# Reviewing a nanobody against an anti-sigma factor antagonist

A glutamate projects from a helix of the target, an anti-sigma factor antagonist from Micromonosporaceae, at the point where the starting nanobody's N terminus, CDR1 and CDR3 converge. Beside it lie an exposed strand edge and a long N-terminal loop. All structures and binding outcomes here come from computed models of the interface, not from measurement.

Target sequence: MTDGRWEMSPDLESTAAELSLTVVRDGAEVRVAADGEVDMSTADSLRDCLDELLDQKPEKVVVDLAGVTFLDSSGIATLVRAYNRAINQGAGLNVVNCQANVRRVLELTGLLAVMTEGT

Starting nanobody: QVQLQESGGGLVQAGGSLRLSCAASGNTYGIFNMGWYRQAPGKERELVAGISRGGSTGYADSVKGRFTISRDNAKNTVYLQMNSLKPEDTAVYYCAVQRRPPGSSSVTITYWGQGTQVTVSS

This is the structural model for those sequences.
């Protein structure tokens, strides 16, 4: 099932994107599911999305990376920035459901344990 | 950041009508598609109706001729007028909107509402 996709109606605007984000609020927790690639062309948009969510002072942000097939240094920097910002304002930020290649990148950079605690 | 506020659900007799509303607030610049999904108990969530910024619409076959989607761009609000309701229309109805952030052509963001219950009694 393609949540948030409008593929049943050819008259709607195209939803095609290199990175698709889905935002769901559940009380004081906000979940952002990402699908696609996080690289130099998309990382700033992810950063801005996380910044806007953190502006609302959630207690916790969960970044679901299940659909992320590629994560480069721009994406890592974005996640680190959001994590540090969350901690500095008294919130939490976790990443969940990483695919194997992304998990490997987070392990090699020392971030996996930090960002996945409390899973 | 976009917040969605759904309203208009409830209990109605078969053959009756309801009008759902979903108001988007916050960082609404760049919203292009708005629409409604529904999920009945034990079933998968399905698209009911969608509407583009320019007013182009699409409907699930099961609701064509009975449901009408519309939007008020000044209020950032999407509506679903549901006429000739049937018990089979009973579900939680979810608002969804899609936004393309300024300065990026590569990213689409989808926001979901919390849902509003529609119950159609026979």
């Amino acid at each position: 099932m393609t949540d948030g996709r409008w593929e049943m109606s050819p008259d709607l605007e195209s939803t095609a994107a290199e990175l698709s984000l889905t935002v769901v609020r559940d009380g004081a927790e906000v979940r952002v599911a990402a699908d696609g690639e996080v690289d130099m062309s998309t990382a700033d948009s992810l950063r801005d999305c996380l910044d806007e969510l953190l502006d609302q002072k959630p207690e916790k942000v969960v970044v679901d990376l299940a659909g992320v097939t590629f994560l480069d240094s721009s994406g890592i920097a974005t996640l680190v920035r959001a994590y540090n910002r969350a901690i500095n304002q008294g919130a939490g930020l976790n990443v969940v459901n990483c695919q194997a290649n992304v998990r490997r990148v987070l392990e090699l950079t020392g971030l996996l344990a930090v960002m996945t605690e409390g899973t | 950041q976009v917040q969605l506020q759904e309203s208009g659900g409830g209990l109605v007799q078969a053959g009756g009508s309801l009008r759902l509303s979903c108001a988007a607030s916050g960082n609404t610049y760049g919203i292009f598609n708005m629409g409604w999904y529904r999920q009945a108990p034990g079933k998968e969530r399905e698209l009911v109706a969608g509407i583009s910024r320019g007013g182009s619409t699409g409907y699930a076959d099961s609701v064509k001729g009975r449901f009408t989607i519309s939007r008020d761009n000044a209020k950032n609000t999407v509506y679903l007028q549901m006429n000739s309701l049937k018990p089979e229309d009973t579900a939680v109805y979810y608002c969804a909107v899609q936004r393309r952030p300024p300065g990026s052509s590569s990213v689409t963001i989808t926001y979901w509402g919390q849902g509003t219950q529609v119950t159609v009694s026979s």

Numbering is sequential along each chain and follows no antibody scheme. The glutamate is target E52, met by binder Q1, N27 and R99. Binder residues 106 to 112 pair backbone to backbone with target E18 to V23, while CDR1 and CDR2 face the loop. Each step changes the parent, meaning the best design so far.

## Step 1: G to A at position 58, S to D at position 106, T to S at position 108

The variant is predicted to engage the target about as strongly as the parent, which stays. Binder A58 gains packing on target L12, and S108 a hydrogen bond to target S20. However, D106 puts an acid near target E18, and packing on target C49 and T22 is lost. Gains and costs may cancel over an intact backbone pairing.

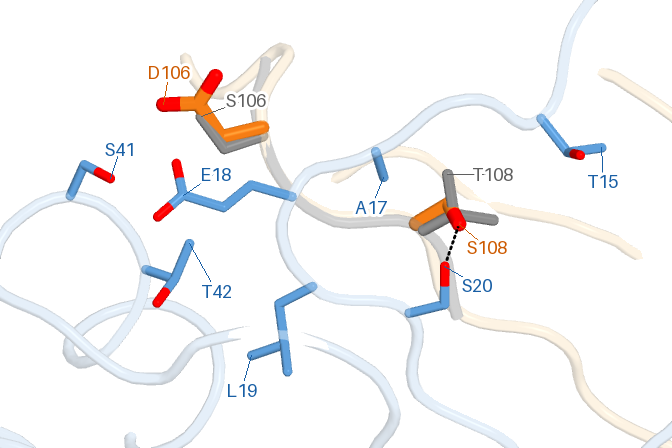
T to S at position 108 and S to D at position 106 near target E18 and S20, with old side chains gray, new ones orange and target residues blue. In every panel, a dashed line is a polar contact in that particular model; the text goes by what most predictions agree on, which may be fewer bonds.

## Step 2: R to K at position 99, S to M at position 104, Y to D at position 111

Predicted engagement fades sharply, and the changes are dropped. In the parent, R99 forms a salt bridge with target E52, S104 grazes target S45, and Y111 rests on target V23. The variant cannot be placed reliably, so its contacts are unknown. Putting an acid against hydrophobic V23 is a plausible cost.

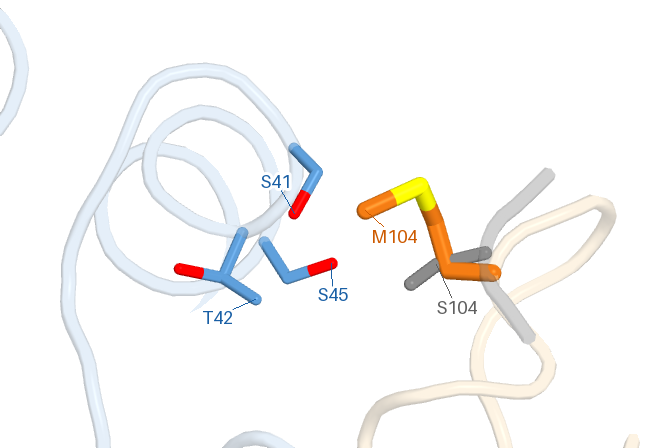
S to M at position 104, near target S41, T42 and S45.

## Step 3: F to Y at position 32, Q to D at position 98

Against the parent, this variant loses on predicted affinity and is set aside. Binder Y32 lies against target E13 just as F32 does. Binder Q98 packs against target W6, whereas D98 only brushes target T15. A short, charged side chain may be poorly accommodated there, and a new hydrogen bond from binder T108 to target S20 apparently fails to compensate.

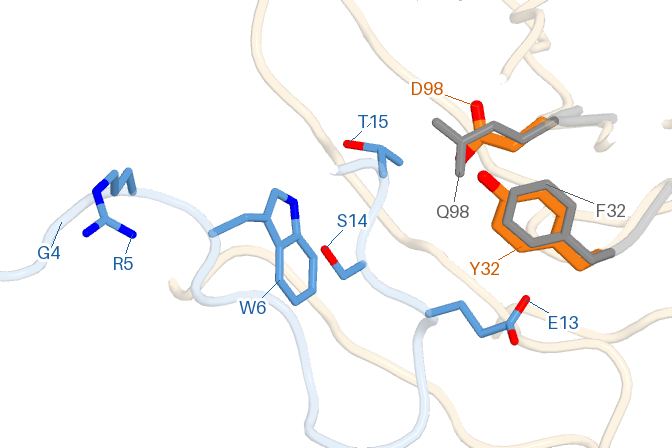
Q to D at position 98 and F to Y at position 32, with target W6, E13 and T15.

## Step 4: S to F at position 52, R to Y at position 99

Modelled binding deteriorates greatly, so the parent stands. Binder position 52 exchanges target L12 for W6 and P10, while Y99 finds nothing to replace the salt bridge to target E52. The nanobody shifts, losing hydrogen bonds from its N27 to target E52 and its N33 to the target E13 backbone. Either new ring could be responsible.

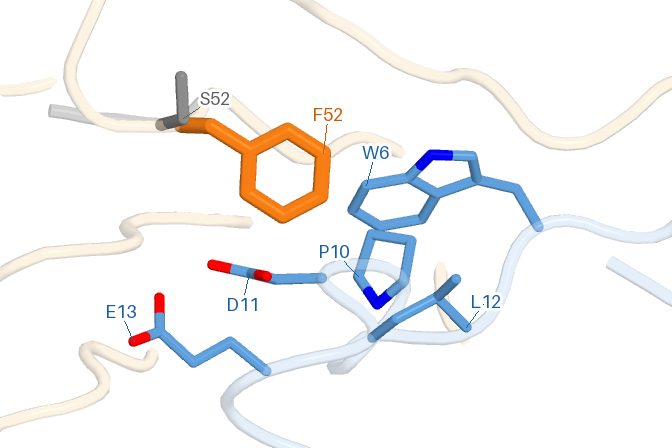
S to F at position 52, among target W6, P10 and L12.

## Step 5: T to Y at position 57, Q to N at position 98

This variant is predicted to perform better and becomes the parent. Binder position 98 moves from target W6 to T15, which also gains packing from binder F32 and a hydrogen bond to its backbone from binder T108. Position 57 merely trades a glancing contact with target S9 for one with D11. A short, neutral amide may help the loop settle around T15, although the changes are not tested separately.

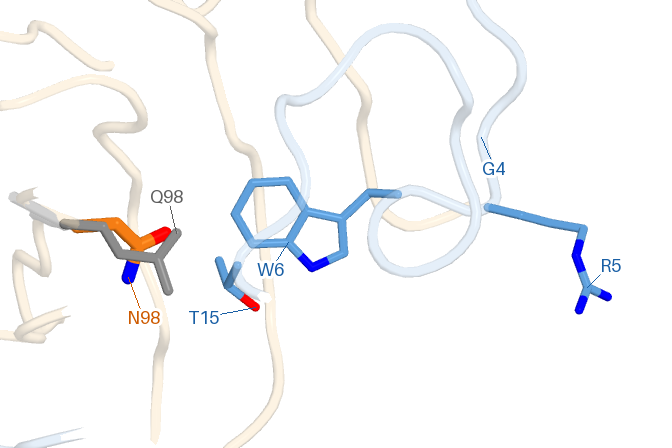
Q to N at position 98, with target W6 and T15.

## Step 6: N to F at position 98, R to L at position 99, T to R at position 110

The variant is expected to engage far less strongly than the parent and is discarded. No dependable pose emerges. The changes disturb the parent's contact with target T15, its salt bridge to target E52, and a residue paired with target L21 and V23, so the damage cannot be assigned to any one site.

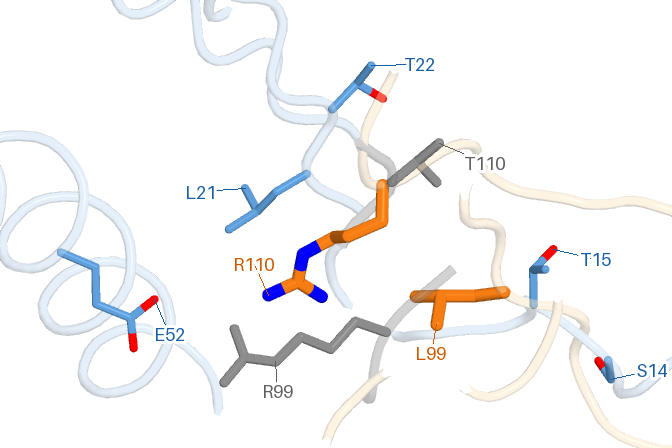
T to R at position 110 and R to L at position 99, laid onto the parent's pose near target L21, T22 and E52.

## Step 7: G to N at position 58, P to R at position 102

Engagement likely intensifies in the model, and both changes carry forward. Binder N58 lightly touches target E7 and M8, where glycine has no stable partner. Neither proline nor arginine at 102 holds a target contact. The contacts explain little here, though added positive charge might suit this acidic target at a distance.

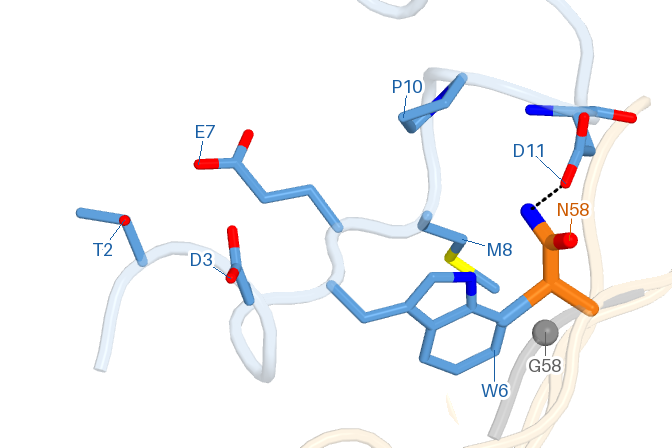
G to N at position 58, near target E7 and M8.

## Step 8: S to N at position 56, R to Q at position 99

The variant ties on predicted affinity, and the parent is kept. Binder N56 skims target D11 and L12 as serine does. Q99 gives up the salt bridge to target E52, while binder N58 gains a hydrogen bond to target S9. Either the bridge is dispensable or its loss is offset.

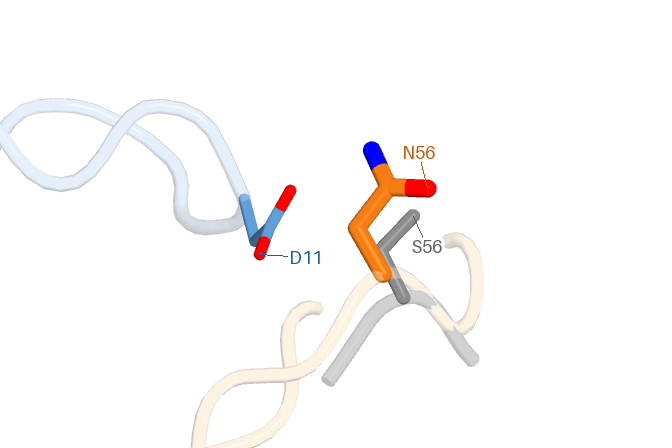
S to N at position 56, beside target D11.

## Step 9: N to S at position 27, N to P at position 98

Computed binding deteriorates severely, and neither change is retained. In the parent, N27 hydrogen bonds to target E52 and N98 sits against target T15. The variant has no trustworthy placement. Serine may be too short to reach, and proline, with its restricted backbone and missing amide hydrogen, may distort the base of CDR3.

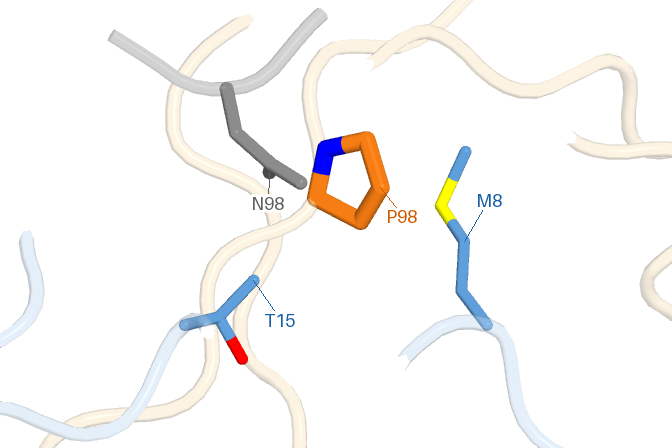
N to P at position 98, laid onto the parent's pose near target M8 and T15.

## Step 10: G to T at position 50, S to R at position 56, S to A at position 106

This variant is predicted to perform worse than the parent and is dropped. Binder R56 gains a hydrogen bond to the target L12 backbone, and A106 preserves the pairing with target E18 and L19. T50 still grazes target L12 but no longer W6 or M8, and binder L47 also leaves W6. Bulk at 50 may displace that part of the target.

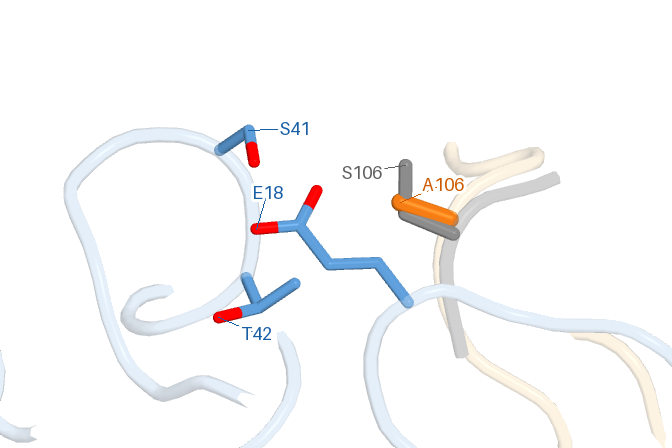
S to A at position 106, with target E18, S41 and T42.

## Step 11: G to A at position 35, S to T at position 56, Y to W at position 111

The modelled variant engages less strongly than the parent, which stays. Binder W111 keeps target V23 and reaches L53, binder N33 gains packing on target E13, and positions 35 and 56 show no change in contacts. Binder L47 again loses target W6, but the contacts do not clearly explain the decline.

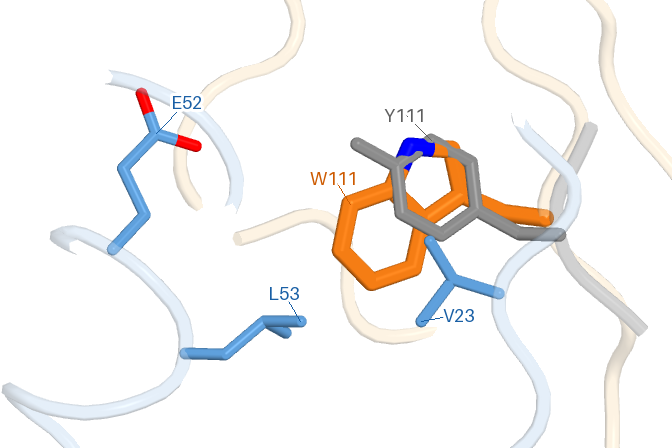
Y to W at position 111, with target V23, E52 and L53.

## Step 12: R to V at position 53, R to G at position 99

Predicted engagement fades steeply, and the pair is rejected. The parent's R53 and R99 form salt bridges with target E13 and E52 respectively, and neither replacement holds a contact. Since step 8 tolerates losing the E52 bridge, the likelier costs are the missing E13 bridge, glycine's flexibility, or the combined loss of positive charge.

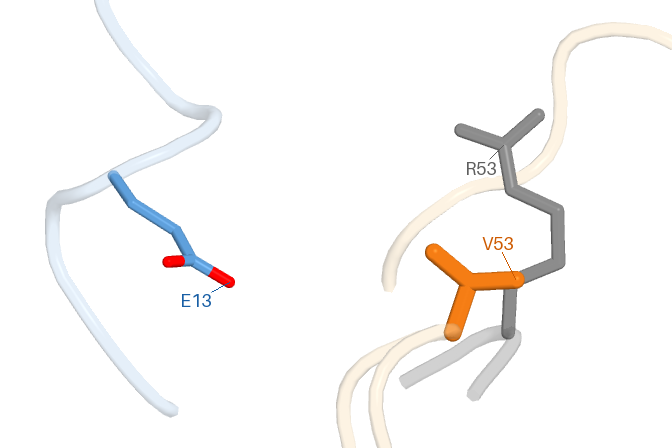
R to V at position 53, beside target E13.

## Step 13: G to R at position 50, Y to P at position 59

The variant loses to the parent on computed affinity and is not kept. Binder R50 forms a salt bridge with target D11, but the pose moves and binder L47 parts from target W6. Position 59 has no lasting contact in either form. Crowding at 50, or proline straining the binder's own strand, may outweigh the new charge pair.

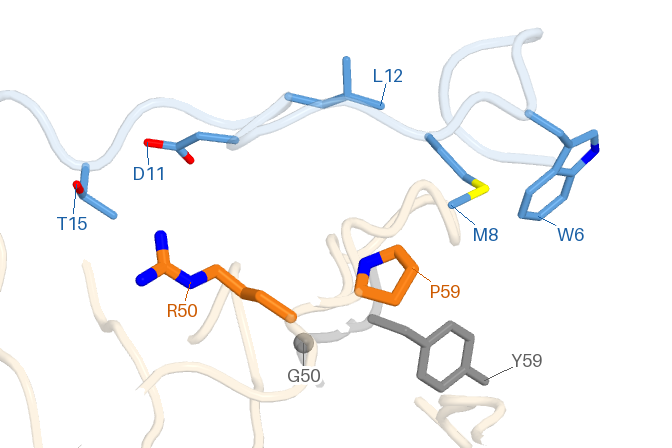
G to R at position 50 and Y to P at position 59, with target W6, D11 and L12.

## Step 14: R to N at position 100, I to M at position 109

Predicted binding deteriorates greatly, leaving the parent in place. Binder M109 retains target L21 and adds C49. N100, however, loses arginine's hydrogen bond to the target S14 backbone, and binder T108 loses its bond to the T15 backbone. This suggests that arginine's reach helps secure the loop, though methionine may share the blame.

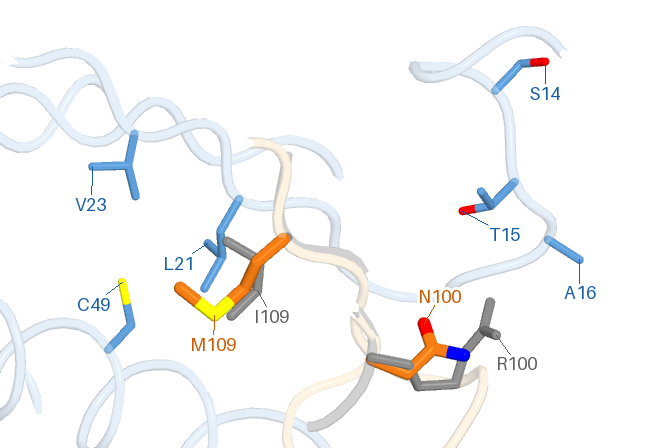
I to M at position 109 and R to N at position 100, with target S14, T15, L21 and C49.

## Step 15: S to R at position 52, S to D at position 56

This variant is expected to perform far worse than the parent and is discarded. Binder S52 fits against target L12, whereas R52 only skims target M8 to P10, and D56 only M8. Binder F32 and N33 lose their hold on target E13, as does N98 on target T15. Together with step 4, this suggests that large residues at 52 unseat the loop.

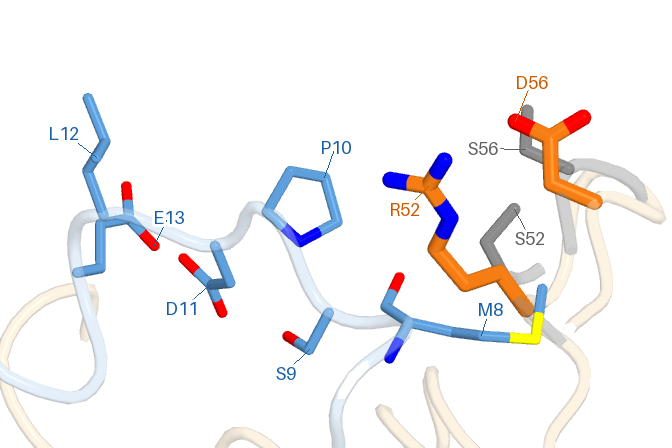
S to R at position 52 and S to D at position 56, along target M8 to E13.

## Step 16: N to D at position 33, R to K at position 53, Y to R at position 111

The variant is predicted to engage much less strongly, so the parent remains. Without a credible pose, only the old contacts offer clues. D33 would bring an acid toward target E13, which binder N33 and R53 both hold in the parent. R111 would replace the ring on target V23 with a charge.

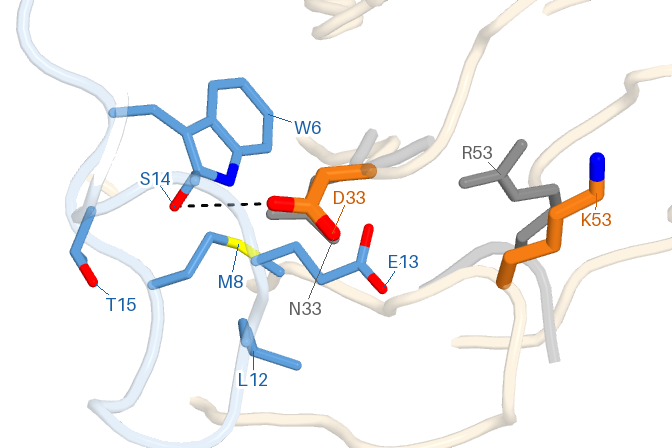
N to D at position 33 and R to K at position 53, near target L12, E13 and S14.

## Step 17: Y to M at position 59, Y to Q at position 111

Modelled engagement falls away sharply, and both changes are dropped. The variant again cannot be positioned with confidence. In the parent, Y111 covers target V23 while Y59 has no stable target partner. Losing the ring at 111 is thus the likelier cause, although position 59 could act through the nanobody's fold.

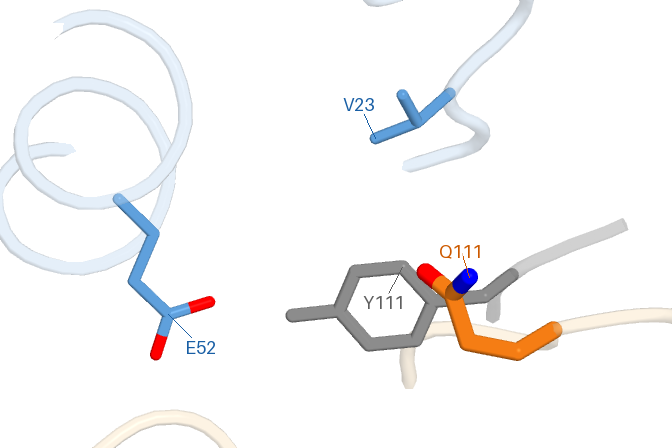
Y to Q at position 111, with target V23 and E52.

## Step 18: G to S at position 35, R to K at position 99, T to V at position 108

The variant wins on predicted affinity and becomes the parent. Binder V108 forfeits threonine's hydrogen bond to target T15 but keeps the packing there and the strand pairing, and adds target A17. A nonpolar, branched side chain may suit that patch, though its contribution is not isolated. Binder S35 brushes target L12, and K99 only grazes target E52. Binder L47 leaves target W6 here too, so that loss alone is unlikely to explain earlier declines.

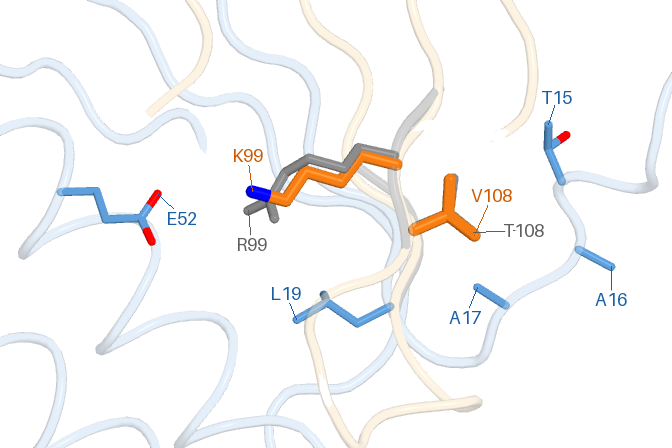
T to V at position 108 and R to K at position 99, with target T15, A17 and E52.

## The resulting design and what the target wants

The best design is that of step 18, predicted to bind far better than the start, with a confidently modelled interface. It carries S35, Y57, N58, N98, K99, R102 and V108.

Final nanobody: QVQLQESGGGLVQAGGSLRLSCAASGNTYGIFNMSWYRQAPGKERELVAGISRGGSYNYADSVKGRFTISRDNAKNTVYLQMNSLKPEDTAVYYCAVNKRPRGSSSVVITYWGQGTQVTVSS

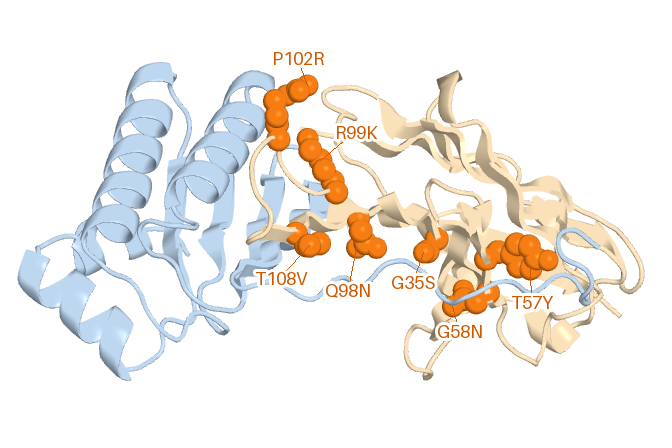
The whole final complex, with the target pale blue, the binder pale orange and side chains that differ from the start as orange spheres.

The predictions favor a binder whose residues 106 to 112 pair with the target's strand edge, with V108 against target T15 and A17, I109 against L21, and tyrosine at 111 over V23. Along the target loop, they favor binder R53 and R100 bridging to E13, neutral amides at 33 and 98, and small residues at 50 and 52. Target E52 remains held by binder Q1 and N27, while position 99 appears to accept long polar side chains (R, K or Q) without needing a salt bridge.

The predictions disfavor designs with charged or amide residues at 111, bulk at 50 or 52, acids at 33 or 98, F or P at 98, or Y, L or G at 99. Because every step combines changes, each of these preferences remains an inference.